# Interface mutations in a minibinder against a YbaB/EbfC family protein

The binder covered a largely helical surface of its target, a YbaB/EbfC DNA-binding family protein from Micromonosporaceae. This surface combined one face of the N-terminal helix with helices in the C-terminal half of the chain, and it presented aliphatic, aromatic and methionine side chains among charged and polar ones. The binder was a 64-residue minibinder with two helices.

Target sequence: MTSAWEARIEQGMAEVRRYQEDLARMQRSLLERNASVTTADRAITVVVGAQGDVQDIEFHGAAYRSMAGPDLAKAILGAYRQAREKMAAETDQVVRSFVERGTGIRDTMVGDNPLEELLGPIRRAARAAGGLDADPRGRN

Starting binder sequence: SNSSSSRSRRRRMEGLDIFEEAIEFVAEMVEEAEEEGDTERAEKLKQLLRLLIQTHEDIVRVLF

In silico complex, binder last:
């Protein structure tokens, strides 16, 4: 015969395991993600990974051959910064989604949730005793 | 302006705080079960606590 606390704990375990699996899957997906930015003149594409690393710089056509070195460097750096910003925004969106799902786990463990029934009898008795100690009715 | 970055950091900290509250609550339940000699309940609660702690560590790794 399953007690109320066993069912509550198992429900909590299942929710945490599912969240943990989703987090691990998200982490792997983030590590495999990249973001790319192509310059406005479409001559250069920079690809950035999840850790801010440059994964590729691609030149389209031959326009880069006629660019002065400082201009080429500036274009690459500009595309890199934009790619990092794009990657950060995507990461932030995914993280926000996970924070919102974590609220459900807290509600299971702490809030008005049945898991609060896992408080031991001693703690419940201490709450009740706090209210009973103040009875002044011992008077005549 | 700067509100988007600040809101993102605050929301990530709130997610961490939520798990810390759950960890503390479940840790108290473990102590109570052990004091009552309810070994089976204590063991199950420790499994839940371990998952929460591991999840907290994974969240820190991914967010920070």
């Amino acid at each position: 015969m399953t007690s109320a606390w066993e069912a509550r704990i198992e429900q909590g375990m299942a929710e945490v395991r599912r969240y943990q699996e989703d987090l691990a899957r998200m982490q792997r997906s983030l590590l495999e993600r990249n973001a790319s930015v192509t310059t406005a003149d479409r001559a250069i594409t920079v690809v950035v990974g999840a850790q801010g690393d440059v994964q590729d710089i691609e030149f389209h056509g031959a326009a880069y051959r006629s660019m002065a070195g400082p201009d080429l460097a500036k274009a690459i750096l500009g595309a890199y910064r934009q790619a990092r910003e794009k990657m950060a925004a995507e990461t932030d969106q995914v993280v926000r989604s996970f924070v919102e799902r974590g609220t459900g786990i807290r509600d299971t463990m702490v809030g008005d949730n049945p898991l609060e029934e896992l408080l031991g009898p001693i703690r419940r008795a201490a709450r009740a005793a706090g209210g009973l100690d103040a009875d002044p009715r011992g008077r005549n | 302006s700067n509100s988007s970055s600040s809101r993102s950091r605050r929301r990530r900290m709130e997610g961490l705080d939520i798990f810390e509250e759950a960890i503390e609550f479940v840790a108290e339940m473990v102590e109570e079960a052990e004091e009552e000699g309810d070994t089976e309940r204590a063991e199950k609660l420790k499994q839940l606590l371990r998952l929460l702690i591991q999840t907290h560590e994974d969240i820190v790794r991914v967010l920070f």

Every structure and effect described here was predicted, and none rests on a measurement. A script chose the mutations, and each mutant was made from the best design so far and then compared with it. All mutations were in the binder.

## Helix 2 and the middle of helix 1

D58F replaced a helix 2 aspartate that only grazed target Q20 and L23. The mutation was predicted to be harmless but brought no gain, and it was not kept. The phenylalanine lay against target L23, A24 and Q27, which suggested that covering more of this partly polar patch was worth little.

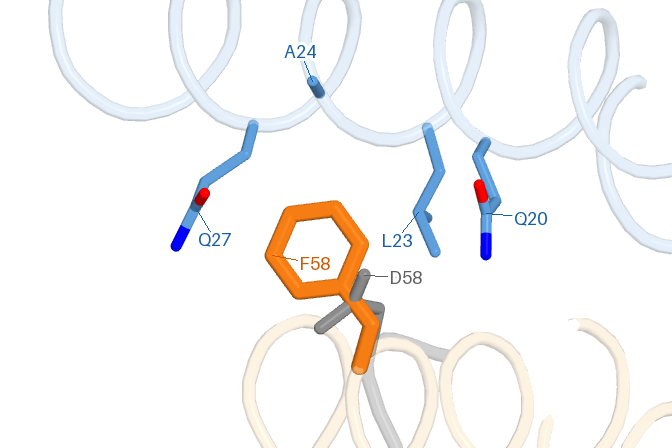
D58F beside target Q20, L23, A24 and Q27, with the old side chain in gray, the new one in orange and target residues in blue. Each close-up shows one of several predicted models, with close polar atoms joined by dashes; the text counts only contacts that most of the models share.

L52N and D58E together changed a leucine that rested on target V16 and the same loosely engaged aspartate. The modelled interaction stayed about as strong, and the starting design was retained. Binder N52 only brushed target V16, I105 and M109, E58 met target L23, and binder K44 lost its salt bridge to target E10. The leucine contact may have been dispensable, or the longer glutamate may have offset its loss.

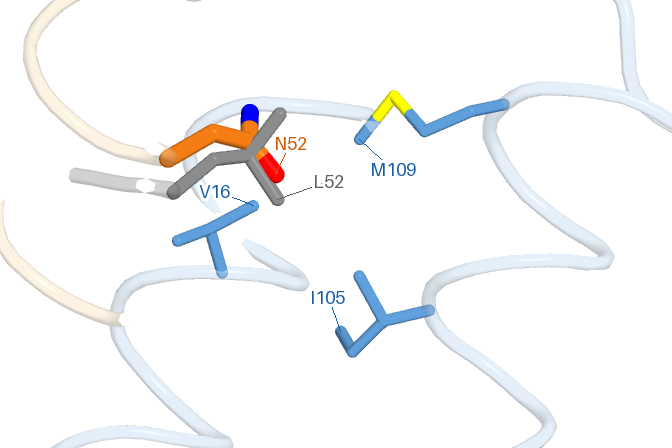
L52N with target V16, I105 and M109.

I18Q placed an amide on helix 1, where isoleucine had leaned on target R106. This mutant was computed to be neutral and was set aside. The glutamine still touched R106, although the binder shifted and its F25 left target M109. Either side chain could plausibly lie along the aliphatic stem of an arginine.

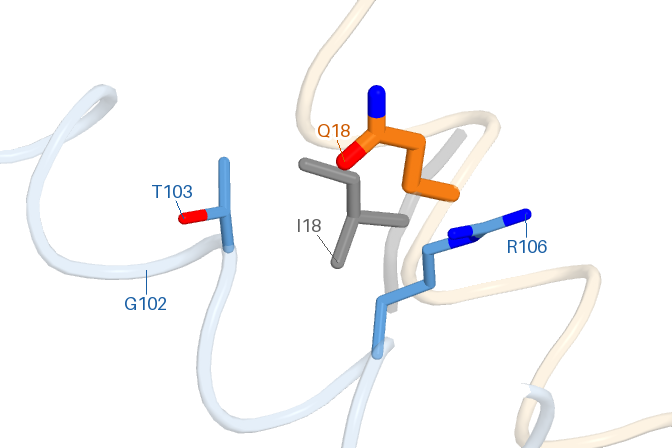
I18Q with target G102, T103 and R106.

E40D shortened a glutamate that touched target W5 near the like-charged E6, while L48G removed a side chain that contacted target M13 and M109. The pair was predicted to be very harmful. The binder could no longer be placed reliably, so no new contacts could be described. Glycine was the likelier cause, since it both removes nonpolar surface and destabilizes helices, but neither mutation was examined alone.

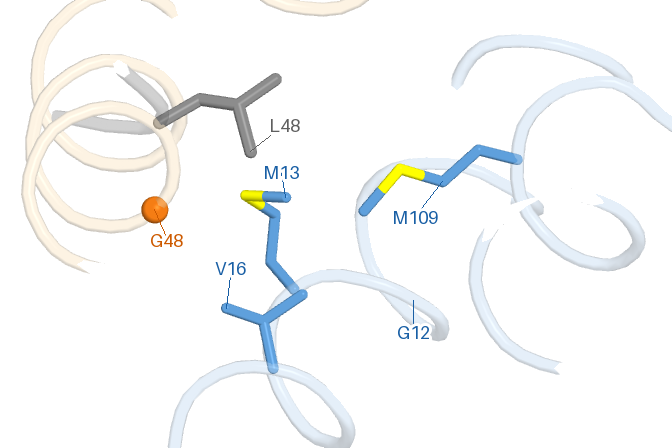
L48G with target G12, M13, V16 and M109.

D58P introduced proline in place of the aspartate near target Q20 and L23. The modelled interaction got weaker. Proline touched L23, but on helix 1, binder R11 lost contact with target R96, and A22 and F25 with target M109. Because phenylalanine and glutamate had been tolerated here, the likely fault lay in the backbone: proline cannot donate a helical hydrogen bond and may have altered how both helices sat.

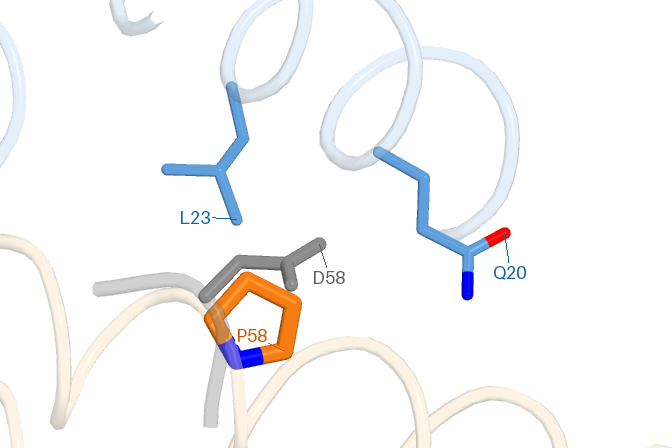
D58P with target Q20 and L23.

L48W and L51Y enlarged two leucines, the first in contact with target M13 and M109, the second with target M13, V16 and R17. By the model, the mutant was about as likely to bind as the start, and it was not adopted. The tryptophan additionally reached target I9 and G12, the tyrosine kept M13 and V16, and binder R12 lost target V95. This stretch apparently accommodated aromatic bulk without rewarding it.

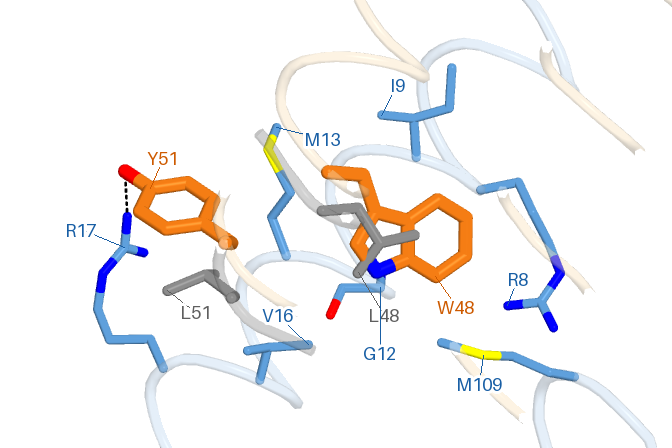
L48W and L51Y with target residues including I9, G12, M13, V16, R17 and M109.

## The flanks of helix 1 and the start of helix 2

S8N changed a serine in marginal contact with target D92, and R41S changed an arginine that lay on target W5 and hydrogen-bonded to the backbone of L118. The combination was computed to be unfavorable. The asparagine met D92 and bonded to the backbone of target A88, but binder S41 scarcely reached W5, and binder K44 lost that contact too. Uncovering the tryptophan may have outweighed the new hydrogen bond, though the two mutations were not separated.

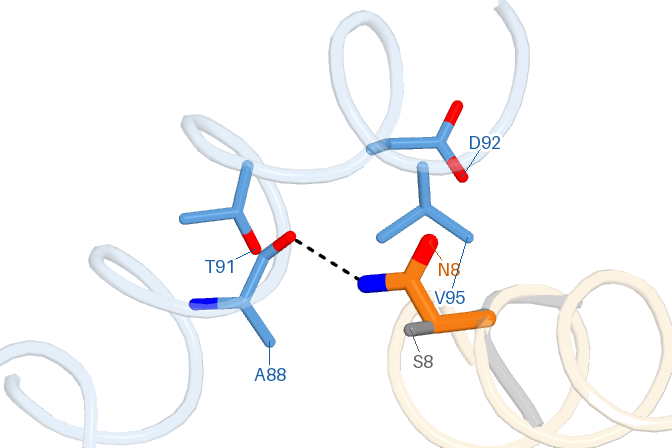
S8N with target A88, T91, D92 and V95, the old binder being laid onto the new pose.

E14K reversed the charge of a residue with no lasting target contact, and M29F replaced a methionine that touched target L118. The modelled interaction got stronger, and this mutant became the best design so far. Binder K14 still had no steady partner, whereas F29 sat among target L115, L118 and L119. Elsewhere, binder F25 lost target M109 and binder T55 lost target Y19. A rigid nonpolar ring against a cluster of leucines offered a plausible explanation, but the charge reversal could also have contributed.

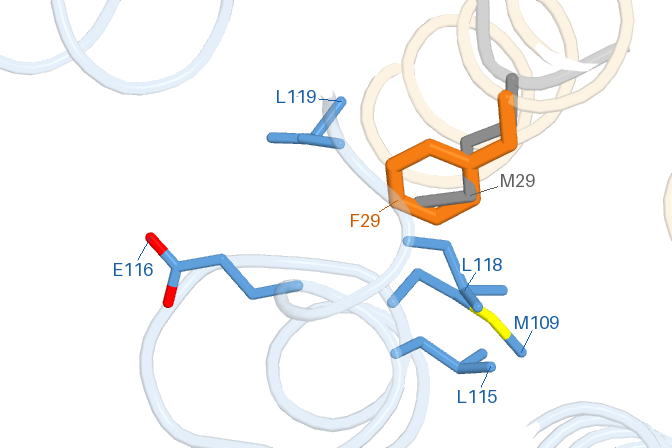
M29F with target M109, L115, E116, L118 and L119.

With E14K and M29F carried forward, R41M exchanged the arginine on target W5 for an uncharged chain of similar reach. The score showed no real difference, and arginine was retained. Methionine held W5 and added target I122, while binder F29 lost target L118. Set beside the serine mutant, this suggested that size mattered more than charge at position 41.

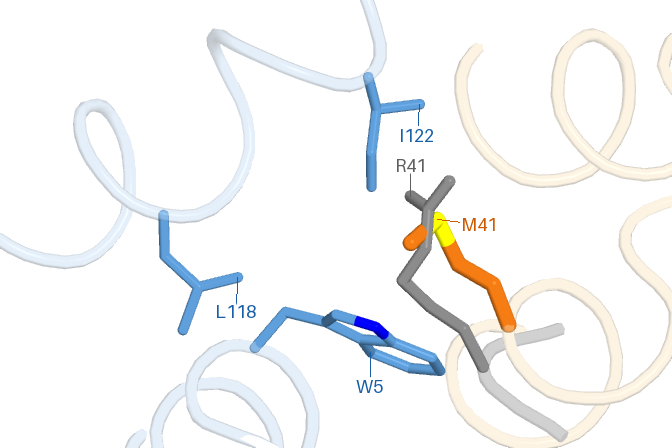
R41M with target W5, L118 and I122.

E21Q and E32F removed two carboxylates: the first formed a salt bridge with target R106, and the second touched target L119 and bonded to the backbone of G120. Together they were predicted to be harmless, and neither was kept. The glutamine hydrogen-bonded to R106, and the phenylalanine contacted target I122, R123 and A126. Old contacts seemed to have been traded for others of similar value.

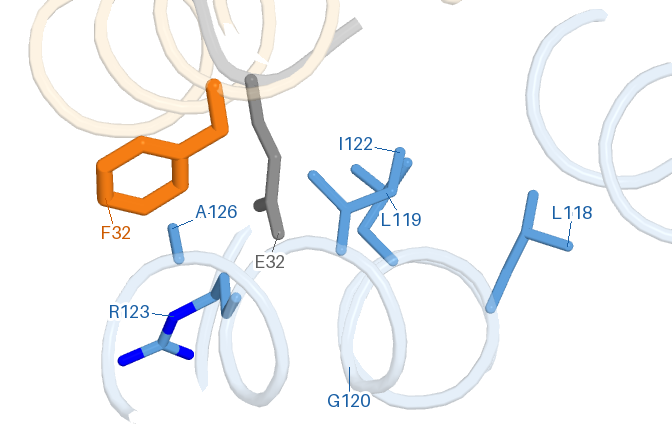
E32F with target residues including L119, G120, I122, R123 and A126.

R12F put an aromatic ring where arginine had rested against target V95. The mutant was less likely to bind, by the model. The ring still touched V95, but the binder moved, its F29 leaving target L115 and L118 for R123 and its K44 leaving target W5. The cost probably came from this rearrangement, which the flexible arginine may have avoided.

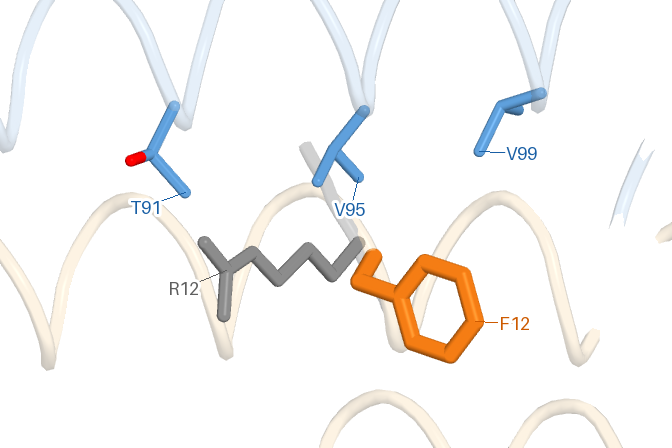
R12F with target T91, V95 and V99.

F29Q took the ring away from target L115, L118 and L119, while R41F replaced the arginine on target W5. The computed effect was negligible, and the best design so far stood. The glutamine retained only L119, but binder F41 spanned target W5, I9, L119 and I122, and binder E32 gained a salt bridge with target R123. One ring may have compensated for the other, or F29 may have mattered less than its contacts implied.

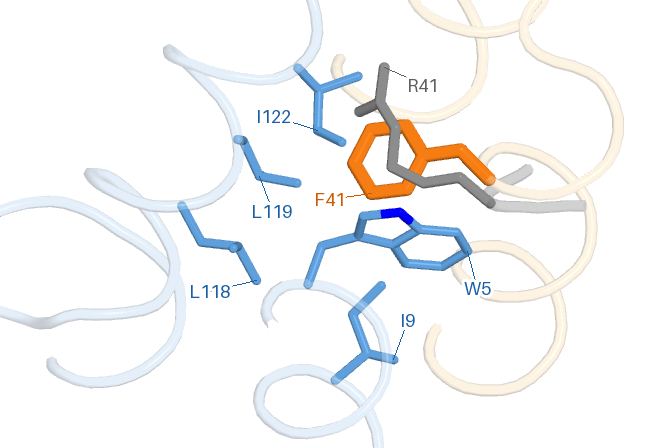
R41F with target W5, I9, L118, L119 and I122.

R12M and F25I altered the arginine on target V95 and a phenylalanine that touched target V110 and R127. This mutant was inferior by the score. Methionine kept V95, and isoleucine kept V110 but not R127. The shorter reach at position 25 may have been responsible, although both mutants lacking binder R12 had now fared worse, so the loss of that arginine was also suspect.

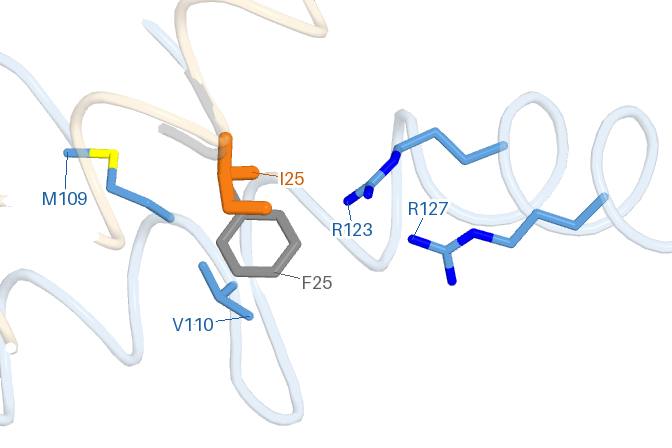
F25I with target M109, V110, R123 and R127.

## The N-terminal turns of helix 1, with sites on helix 2

G15L added a side chain where glycine had made only slight contact with target V99. The mutation was predicted to be helpful and was carried forward in a new best design so far. Leucine settled against target F98 and V99, and binder S4 engaged target E85, A88 and A89, although some contacts elsewhere lapsed, including that of binder I59 with F98. Leucine probably filled a nonpolar gap, and it may also have steadied the helix relative to glycine.

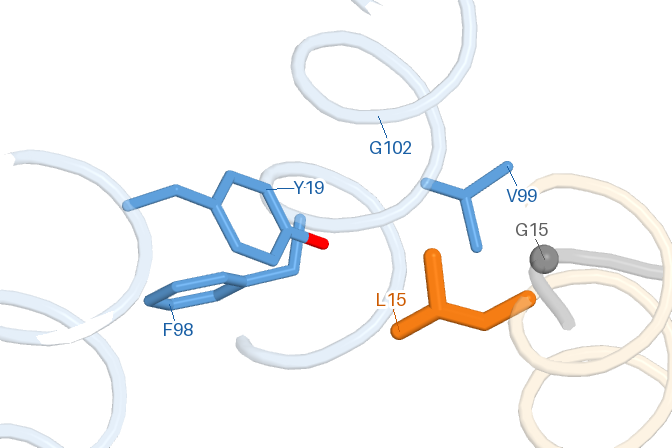
G15L with target Y19, F98, V99 and G102.

L15I exchanged this leucine on target F98 and V99 for its beta-branched isomer. Predicted binding was essentially unchanged, so leucine stayed. Isoleucine touched target Y19, V99 and G102, binder L63 picked up F98, and the contacts of binder S4 disappeared. The site thus appeared to accept either aliphatic shape, and the S4 contacts did not seem essential.

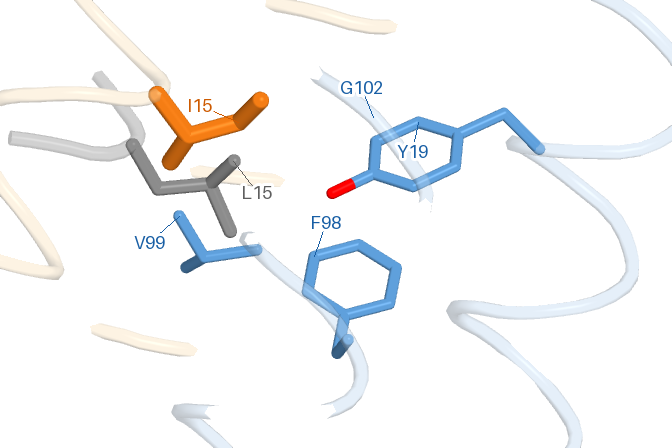
L15I with target Y19, F98, V99 and G102.

R11L replaced an arginine that lay along target D92, V95, R96 and V99, forming a salt bridge with D92 while close to the positive R96. The change was computed to be neutral and was not retained. Leucine touched the same residues, binder S8 hydrogen-bonded to D92, and S4 again disengaged. Losing an attraction and a repulsion together may have left the balance unchanged.

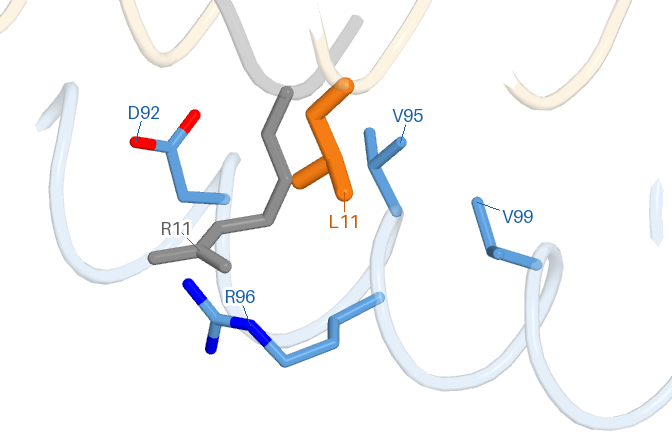
R11L with target D92, V95, R96 and V99.

R7E reversed a charge at the edge of contact with target D92, and L52I reshaped the leucine on target V16 and M109. A weaker modelled interaction resulted. The glutamate found no steady partner, the isoleucine only skimmed V16, and the binder shifted, releasing S4. Repulsion from D92 or a poor fit of the branched side chain could have been responsible. Lost contact at position 52 seemed insufficient by itself, since the earlier asparagine mutant had been tolerated.

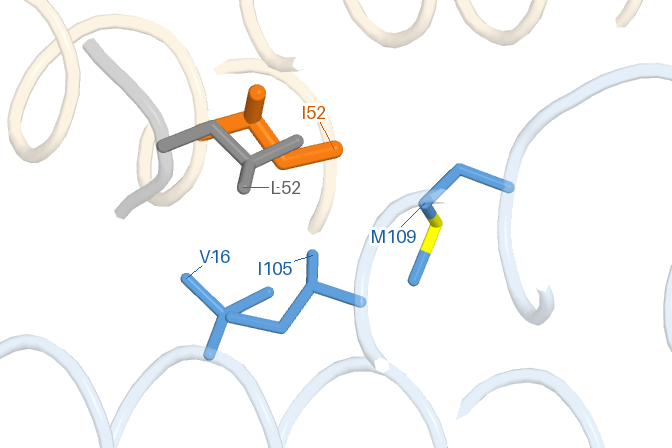
L52I with target V16, I105 and M109.

R11N shortened the arginine that ran from target D92 to V99, and E40K reversed the glutamate beside target W5 and E6. The mutant was neither superior nor inferior by the score and was not kept. Asparagine made only a hydrogen bond to D92, whereas lysine stayed on W5 and formed a salt bridge with E6. Better charge pairing on helix 2 may have offset the reduced contact on helix 1.

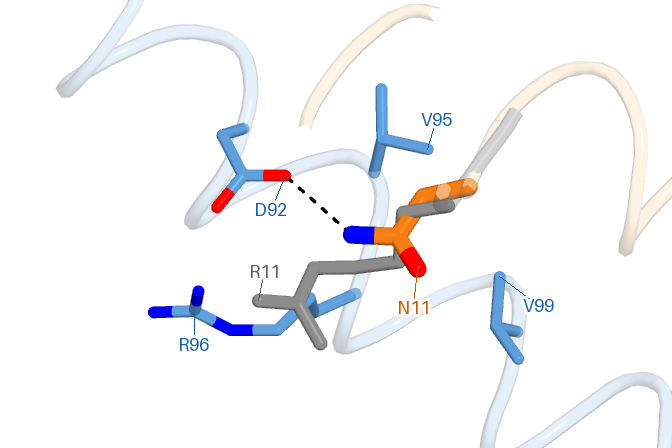
R11N with target D92, V95, R96 and V99.

## The interface as a whole

The best design overall carried E14K, G15L and M29F. It was far superior to the start by the score, and its interface was predicted with confidence.

Final binder sequence: SNSSSSRSRRRRMKLLDIFEEAIEFVAEFVEEAEEEGDTERAEKLKQLLRLLIQTHEDIVRVLF

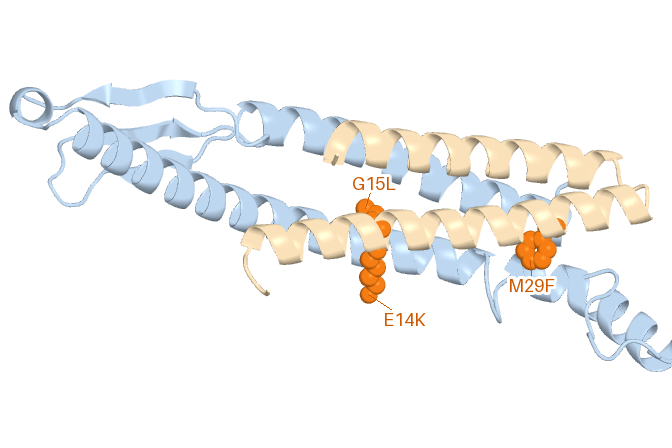
The final complex, with the target in pale blue, the binder in pale orange and side chains that differ from the start as orange spheres.

On helix 1, the predictions favored a continuous nonpolar face. The clearest preference was for leucine or isoleucine over glycine at position 15, opposite target V99. Phenylalanine at 29, facing target L119, was favored jointly with lysine at 14. Between these sites, binder I18, F19, A22, F25 and V26 covered the target from G102 to V110, with glutamine acceptable at 18. Arginine was preferred at 12, whereas position 11 was more permissive.

On helix 2, binder L45, L48, L51 and L52 formed a nonpolar ridge against target I9, M13, V16 and M109. The predictions favored a substantial hydrophobic residue at 48 and a side chain at 41 large enough to cover target W5, whether arginine, methionine or phenylalanine. Salt bridges from binder R11, E21 and K44 to target D92, R106 and E10, respectively, bordered these surfaces, but each was absent from some mutant without a predicted penalty.

The predictions disfavored proline at 58 and phenylalanine at 12 individually. They also disfavored S8N with R41S, R12M with F25I, R7E with L52I and, most strongly, E40D with L48G. Extra aromatic bulk along helix 2 added contacts but no predicted binding strength.